# Mutating a minibinder against an HTH merR-type domain-containing protein

The target is an HTH merR-type domain-containing protein from Rhodococcus.

Target sequence: MPRMPELWVNADEAARIVKRTPRTIRSWSTQRLINARNSPSGRQYEVSQLLAARDAARDRRQYGNWKPGPGRPPHPARPRIAELLAEGWSVLDIADHIGCTTSIVRTVQKELSHAD

Starting binder sequence: SDEEEVARIIRRLIERLARTDPEEALEHLEYWISYFERLPGGDGEPPRDLLRVYRRIRRELERRRRRR

Modelled complex:
């Protein structure tokens, strides 16, 4: 497997790479979606983590407004979530991959165990 | 495109690294070439700028090895 090399960039470089504001970059760090490190020239962020956070944020927009409820259609990602659960993926890995909350993944997991 | 711009920024960062550690720069290039090959909608081709830099650095390291 190729190892994951580290490229560390300052906030301005990070913002250009992901096309977001430095405020958003700090928010991702606070949410623990990316790591930050301090340097004499300021706070730095790692490029591969920035791109992963950008991709996860795009995916969350796709599903972020969906809410479960009686009489509502199933979550649009339900078939894919069920597939990944059957393949042995963890709840956290599925949520990160799909761009949904762990609550939705756990709901699907519970539904599969109670299959009526 | 956005992904082409990201590739150009990554290329510049890696070229800076290559000035002091060209072997590590090749490791970064291998990782990023693979990353772009796997992108959805990316036609499976790595960015030409990354490939060009990879080949240049690899040839330079091979030349240094032969001079010893």
């Amino acid at each position: 497997m190729p190892r994951m090399p580290e490229l560390w960039v300052n906030a301005d470089e990070a913002a250009r790479i992901v096309k977001r504001t430095p405020r958003t970059i700090r928010s991702w760090s606070t949410q623990r979606l990316i790591n930050a490190r301090n340097s004499p020239s300021g706070r730095q962020y790692e490029v591969s983590q920035l791109l992963a956070a950008r991709d996860a944020a795009r995916d969350r927009r796709q599903y972020g407004n969906w809410k479960p409820g009686p009489g509502r259609p199933p979550h649009p990602a339900r078939p894919r979530i069920a597939e990944l659960l059957a393949e042995g993926w963890s709840v956290l890995d599925i949520a990160d991959h799909i761009g949904c909350t762990t609550s939705i993944v756990r709901t699907v997991q519970k539904e599969l165990s109670h299959a009526d | 495109s956005d992904e082409e711009e990201v590739a150009r920024i990554i290329r510049r960062l890696i070229e800076r690294l290559a000035r002091t550690d060209p072997e590590e720069a090749l490791e970064h290039l291998e990782y990023w070439i693979s990353y772009f090959e796997r992108l959805p909608g990316g036609d499976g081709e790595p960015p030409r700028d990354l490939l060009r830099v990879y080949r240049r650095i690899r040839r330079e390291l091979e030349r240094r090895r032969r001079r010893r």

All structures and binding effects described here are computed predictions, and none has been tested by experiment.

## 1. H28->Y/W32->N

Predicted affinity declined with H28->Y/W32->N. In the binder's second helix, H28 had rested against target P5, E6 and L7, and W32 against target L7, V47, S48 and L51. The variant could not be placed reliably on the target, and either mutation might have been responsible. The starting design remained the template, the best design so far and the basis for the next variant.

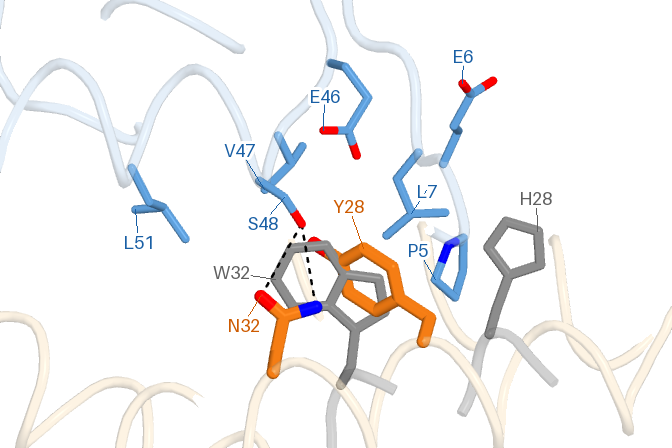
H28->Y/W32->N with target P5, E6, L7, V47, S48 and L51, showing old side chains in gray, new ones in orange and target residues in blue. Here and below, any dashes link polar atoms that lie close in one sampled model; only those that persist from model to model count as bonds in the text.

## 2. W32->A

The W32->A variant was predicted to bind the target worse. Alanine removed the broad ring that had covered target L7, V47, S48 and L51, and no convincing complex emerged. This mostly hydrophobic patch probably needs a large side chain to bury it.

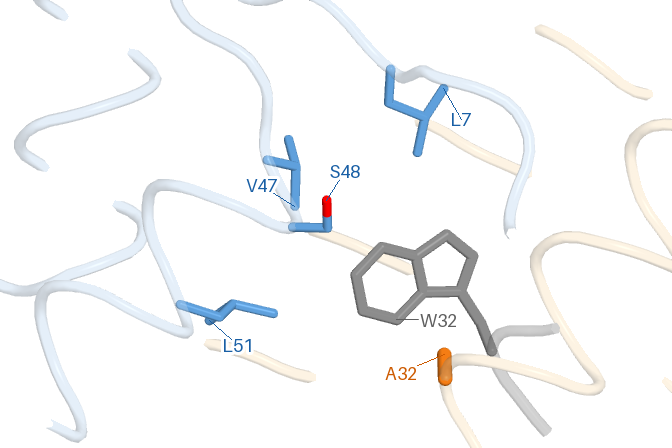
W32->A with target L7, V47, S48 and L51.

## 3. E3->L

For modeled binding, E3->L was detrimental. E3, early in the binder's first helix, had formed salt bridges with target R54 and R58. With leucine the binder's placement became uncertain, plausibly because an uncharged side chain cannot replace that attraction to the arginines.

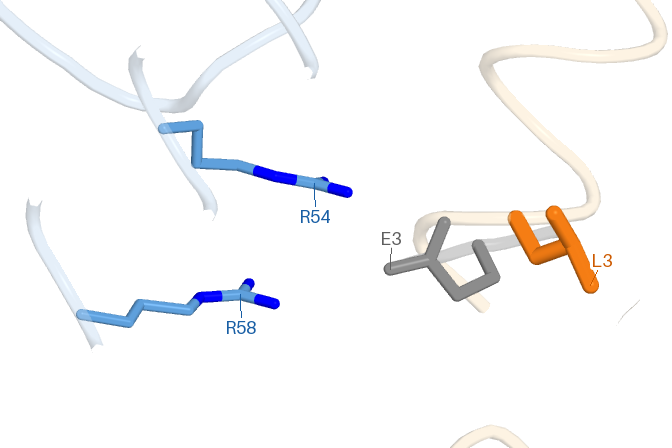
E3->L, laid onto the earlier design's pose, with target R54 and R58.

## 4. I9->L/H28->N

With I9->L/H28->N included, the binder was expected to outbind the template by far. Binder L9 touched target R16 and I17, as isoleucine had. Binder N28 traded histidine's packing for a hydrogen bond to the backbone of target E6. Binder E24 also gained a bond to that backbone, and binder Y31 reached target S48.

The backbone bonds are an appealing explanation, but neither mutation was tested alone. Both were carried into the new template.

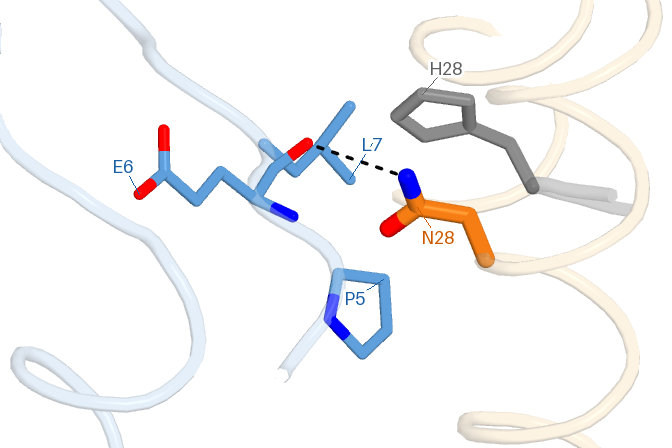
H28->N with target P5, E6 and L7.

## 5. L17->Y/P40->N

In the L17->Y/P40->N variant, predicted recognition of the target was far poorer. L17, in the binder's first helix, had only grazed target E6 and L7, while P40, in a binder loop, had no lasting contact. The variant gave no dependable binding arrangement, and those sparse contacts did not explain so large a loss.

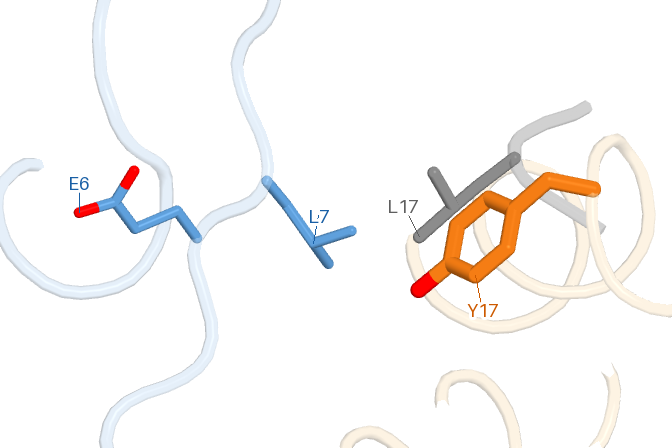
L17->Y with target E6 and L7.

## 6. W32->Y

Modeling suggested that W32->Y enhanced recognition of the target. Tyrosine preserved the packing against target V47, S48 and L51 and added a hydrogen bond to the S48 backbone. Nearby, binder Y35 gained hydrogen bonds to target R54 and D55.

Unlike alanine or asparagine, tyrosine keeps an aromatic face, and its hydroxyl apparently suited the polar edge of this patch. This variant became the template.

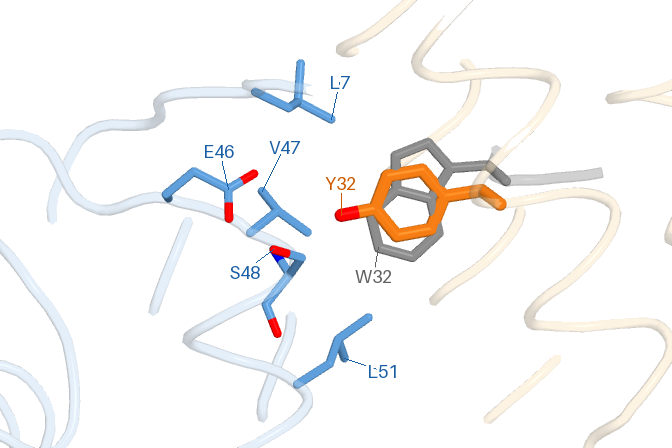
W32->Y with target L7, E46, V47, S48 and L51.

## 7. R16->Y

Computed affinity fell sharply with R16->Y. Binder R16, in the first helix, had made a salt bridge with target E13. Tyrosine found no stable partner, and binder I14 lost contact with target L7. The positive charge probably mattered opposite this glutamate.

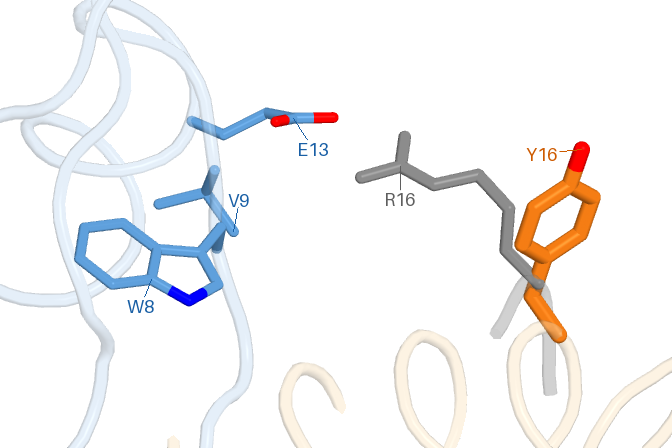
R16->Y with target W8, V9 and E13.

## 8. V6->I/Y35->I

The V6->I/Y35->I variant was predicted to bind far worse. Binder V6 had touched target I17, while binder Y35 had lain against target L51 and hydrogen-bonded to R54 and D55. No reliable complex was found. Isoleucine cannot make tyrosine's side-chain bonds, but extra bulk at binder position 6 could also have contributed.

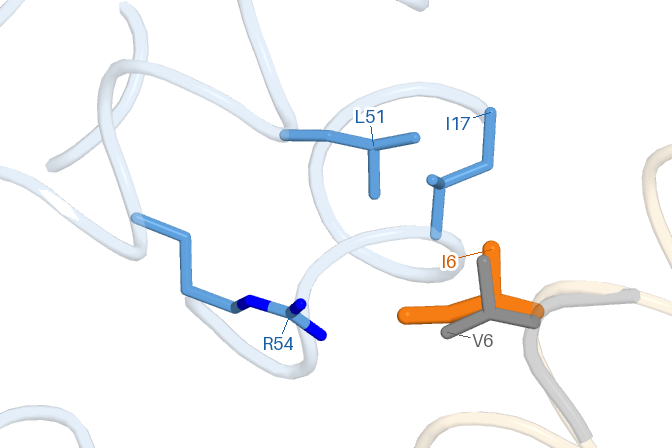
V6->I with target I17, L51 and R54.

## 9. D2->W

For predicted binding, D2->W was strongly detrimental. Near the binder's N-terminus, D2 had leaned on target K19. Tryptophan kept that contact, reached target L51 and R54, and hydrogen-bonded to the backbone of target I17. Binder N28 and Y32 also picked up target L7.

However, binder E3 lost its salt bridges with target R54 and R58, and binder L9 left target R16. The large ring seems to have displaced interactions worth more than those it added.

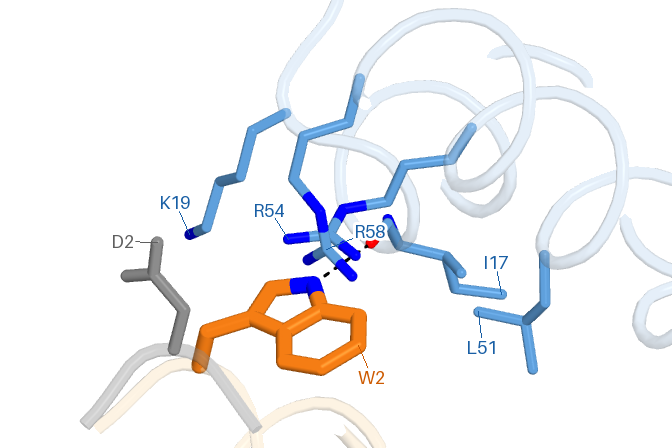
D2->W with target I17, K19, L51, R54 and R58.

## 10. L13->R

A binder carrying L13->R was expected to fall far short of the template. L13, in the binder's first helix, had nestled against hydrophobic target residues L7, V9 and I17. Arginine gave up I17 but added a salt bridge with target E13 and a hydrogen bond to the backbone of target W8. Meanwhile, binder N28 lost its bond to target E6. The new polar contacts apparently could not compensate for the disturbed fit.

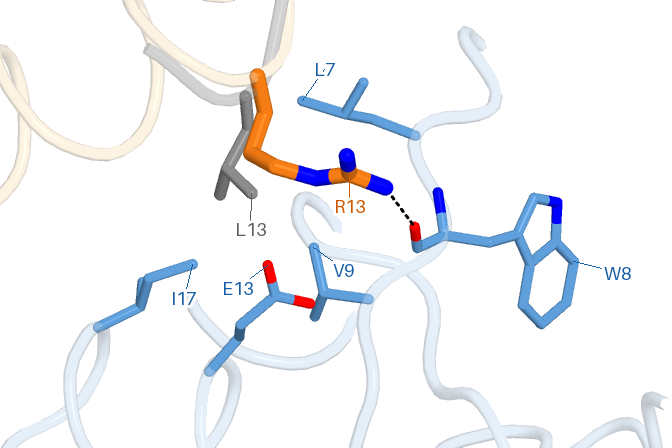
L13->R with target L7, W8, V9, E13 and I17.

## 11. L13->Y

In the L13->Y variant, modeled recognition was much poorer. Tyrosine retained leucine's partners and also touched target E13, but binder E24 lost its bond to the target E6 backbone. Both larger replacements thus disrupted a bond from the other helix, suggesting that leucine's size mattered here.

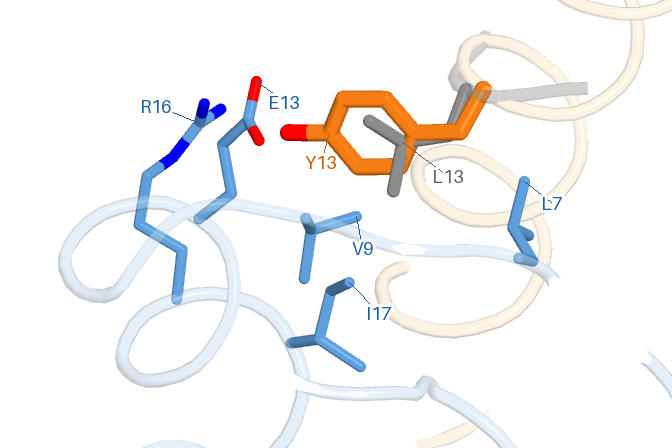
L13->Y with target L7, V9, E13, R16 and I17.

## 12. D2->E/N28->D

Modeling suggested that D2->E/N28->D greatly hindered recognition. Binder E2 stayed against target K19 and added a salt bridge with target R54. New packing also joined binder E27 to target R3, and binder Y32 to target P5 and L7.

Binder D28 still touched target P5, but neither it nor binder E24 bonded to the target E6 backbone. Aspartate lacks asparagine's amide hydrogen-bond donor, a plausible cause, although the mutations were not tested separately.

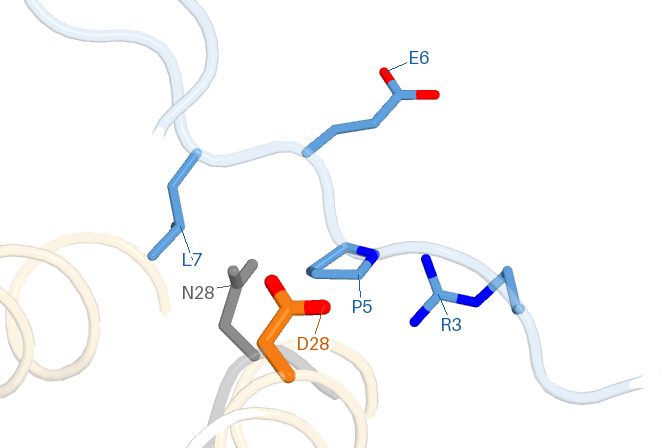
N28->D with target R3, P5, E6 and L7.

## 13. G44->P

Predicted affinity improved with G44->P. Neither residue at this position in the binder's third helix made persistent contact with the target, so contacts did not explain the gain. Proline restricts the backbone far more than glycine and may have steadied the fold. The mutation joined the template.

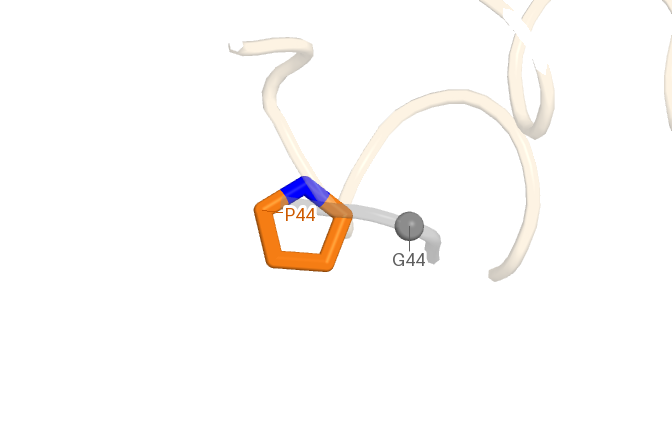
G44->P, with the old binder laid onto the new pose and no target residue near enough to draw.

## 14. R12->E

The R12->E variant was predicted to bind about as well as the template. Neither side chain at this first-helix position engaged the target consistently, which probably explains why reversing the charge was tolerated. The template kept R12.

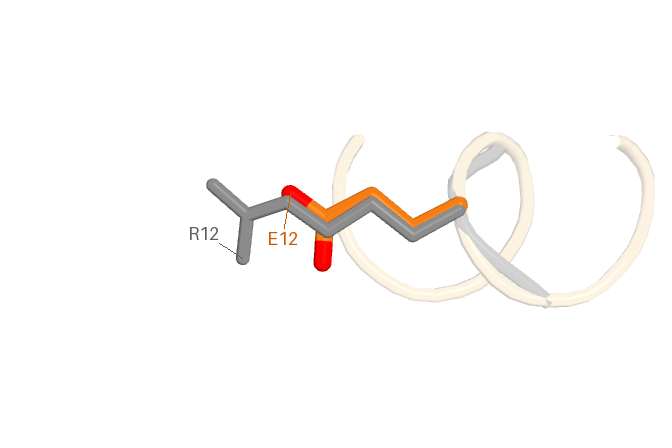
R12->E, with no target residue near enough to draw.

## 15. L17->Y

For computed binding, L17->Y alone was highly detrimental. In this template, binder L17 sat against target L7, a contact tyrosine failed to keep. Binder N28 and Y32 gained contact with target L7, but binder L13 left target L7 and E13, and binder E24 lost its bond to target E6. The bulkier ring likely shifted the surrounding interface, consistent with the earlier L17->Y/P40->N result.

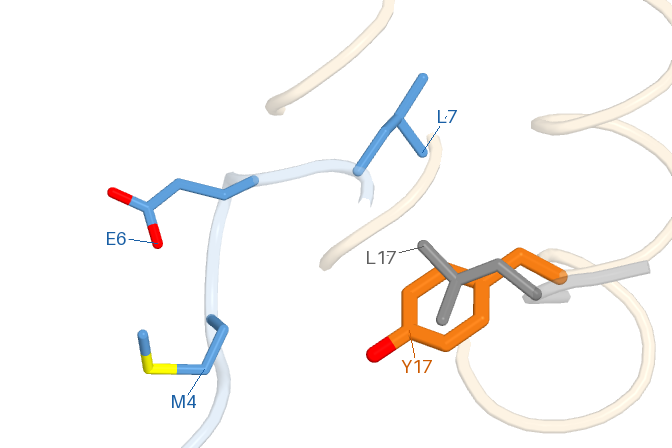
L17->Y with target M4, E6 and L7.

## 16. N28->Q

With N28->Q, the binder was expected to underperform the template badly. Glutamine kept contact with target P5 and added L7, but the bonds from binder positions 24 and 28 to the target E6 backbone disappeared. Binder L13 also lost target E13, and binder Y31 lost target M4. Glutamine carries the same amide one carbon farther out, so reach appeared to matter as well as chemistry.

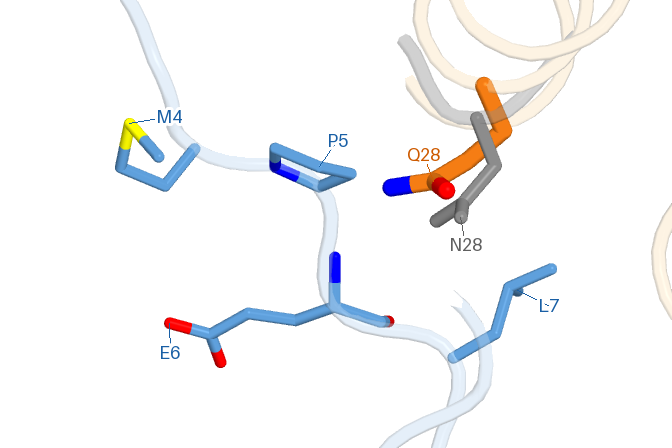
N28->Q with target M4, P5, E6 and L7.

## 17. E24->T

In the E24->T variant, predicted recognition was far weaker. E24, in the binder's second helix, had formed a salt bridge with target R3 and a hydrogen bond to the target E6 backbone. Threonine held neither, presumably being too short and lacking the charge. Binder L13 also lost contact with target E13, and the template stayed unchanged.

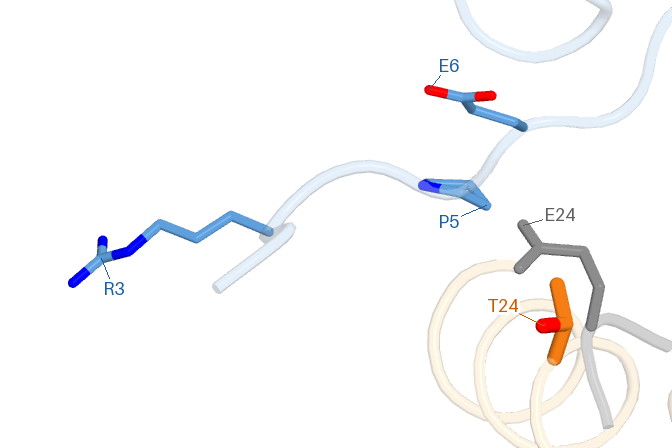
E24->T with target R3, P5 and E6.

## What the target wants from a binder

The best design carried I9->L/H28->N/W32->Y/G44->P and was predicted to bind far better than the start, with a confidently modeled interface.

Final binder sequence: SDEEEVARLIRRLIERLARTDPEEALENLEYYISYFERLPGGDPEPPRDLLRVYRRIRRELERRRRRR

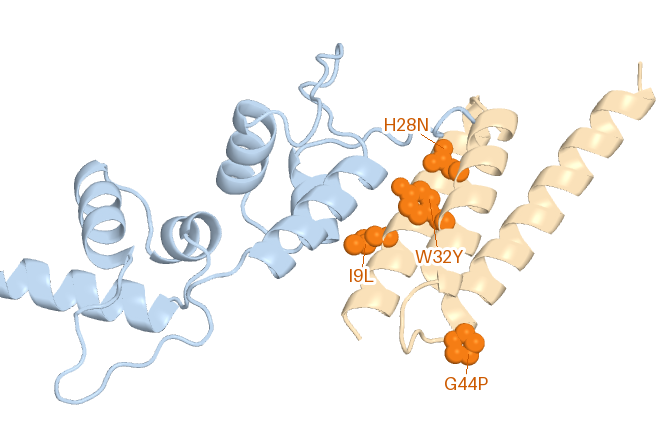
The final complex, with the target in pale blue, the binder in pale orange and side chains that differ from the start as orange spheres.

Along the binder's first helix, the predictions favored acidic residues at the tip, with D2 and E5 facing target K19, and E3 facing target R54 and R58. Aliphatic binder residues V6, L9, I10, L13, I14 and L17 covered target L7, V9, I17 and V47, while binder R16 supplied a positive charge opposite target E13.

On the second helix, they favored glutamate at 24 and asparagine at 28 to hold the target E6 backbone, with binder E24 and E27 pairing with target R3. Binder tyrosines 31, 32 and 35 spread over target M4, P5, V47 and L51 and supplied hydrogen bonds to target S48 and R54. Away from the interface, proline was preferred to glycine at binder position 44.

The predictions argued against enlarging binder residues 13 and 17, putting tryptophan at 2, removing the charge at 3, 16 or 24, lengthening the amide at 28, or losing the ring at 32. New contacts were a poor trade whenever they cost a bond to the target E6 backbone or the salt bridges of binder E3.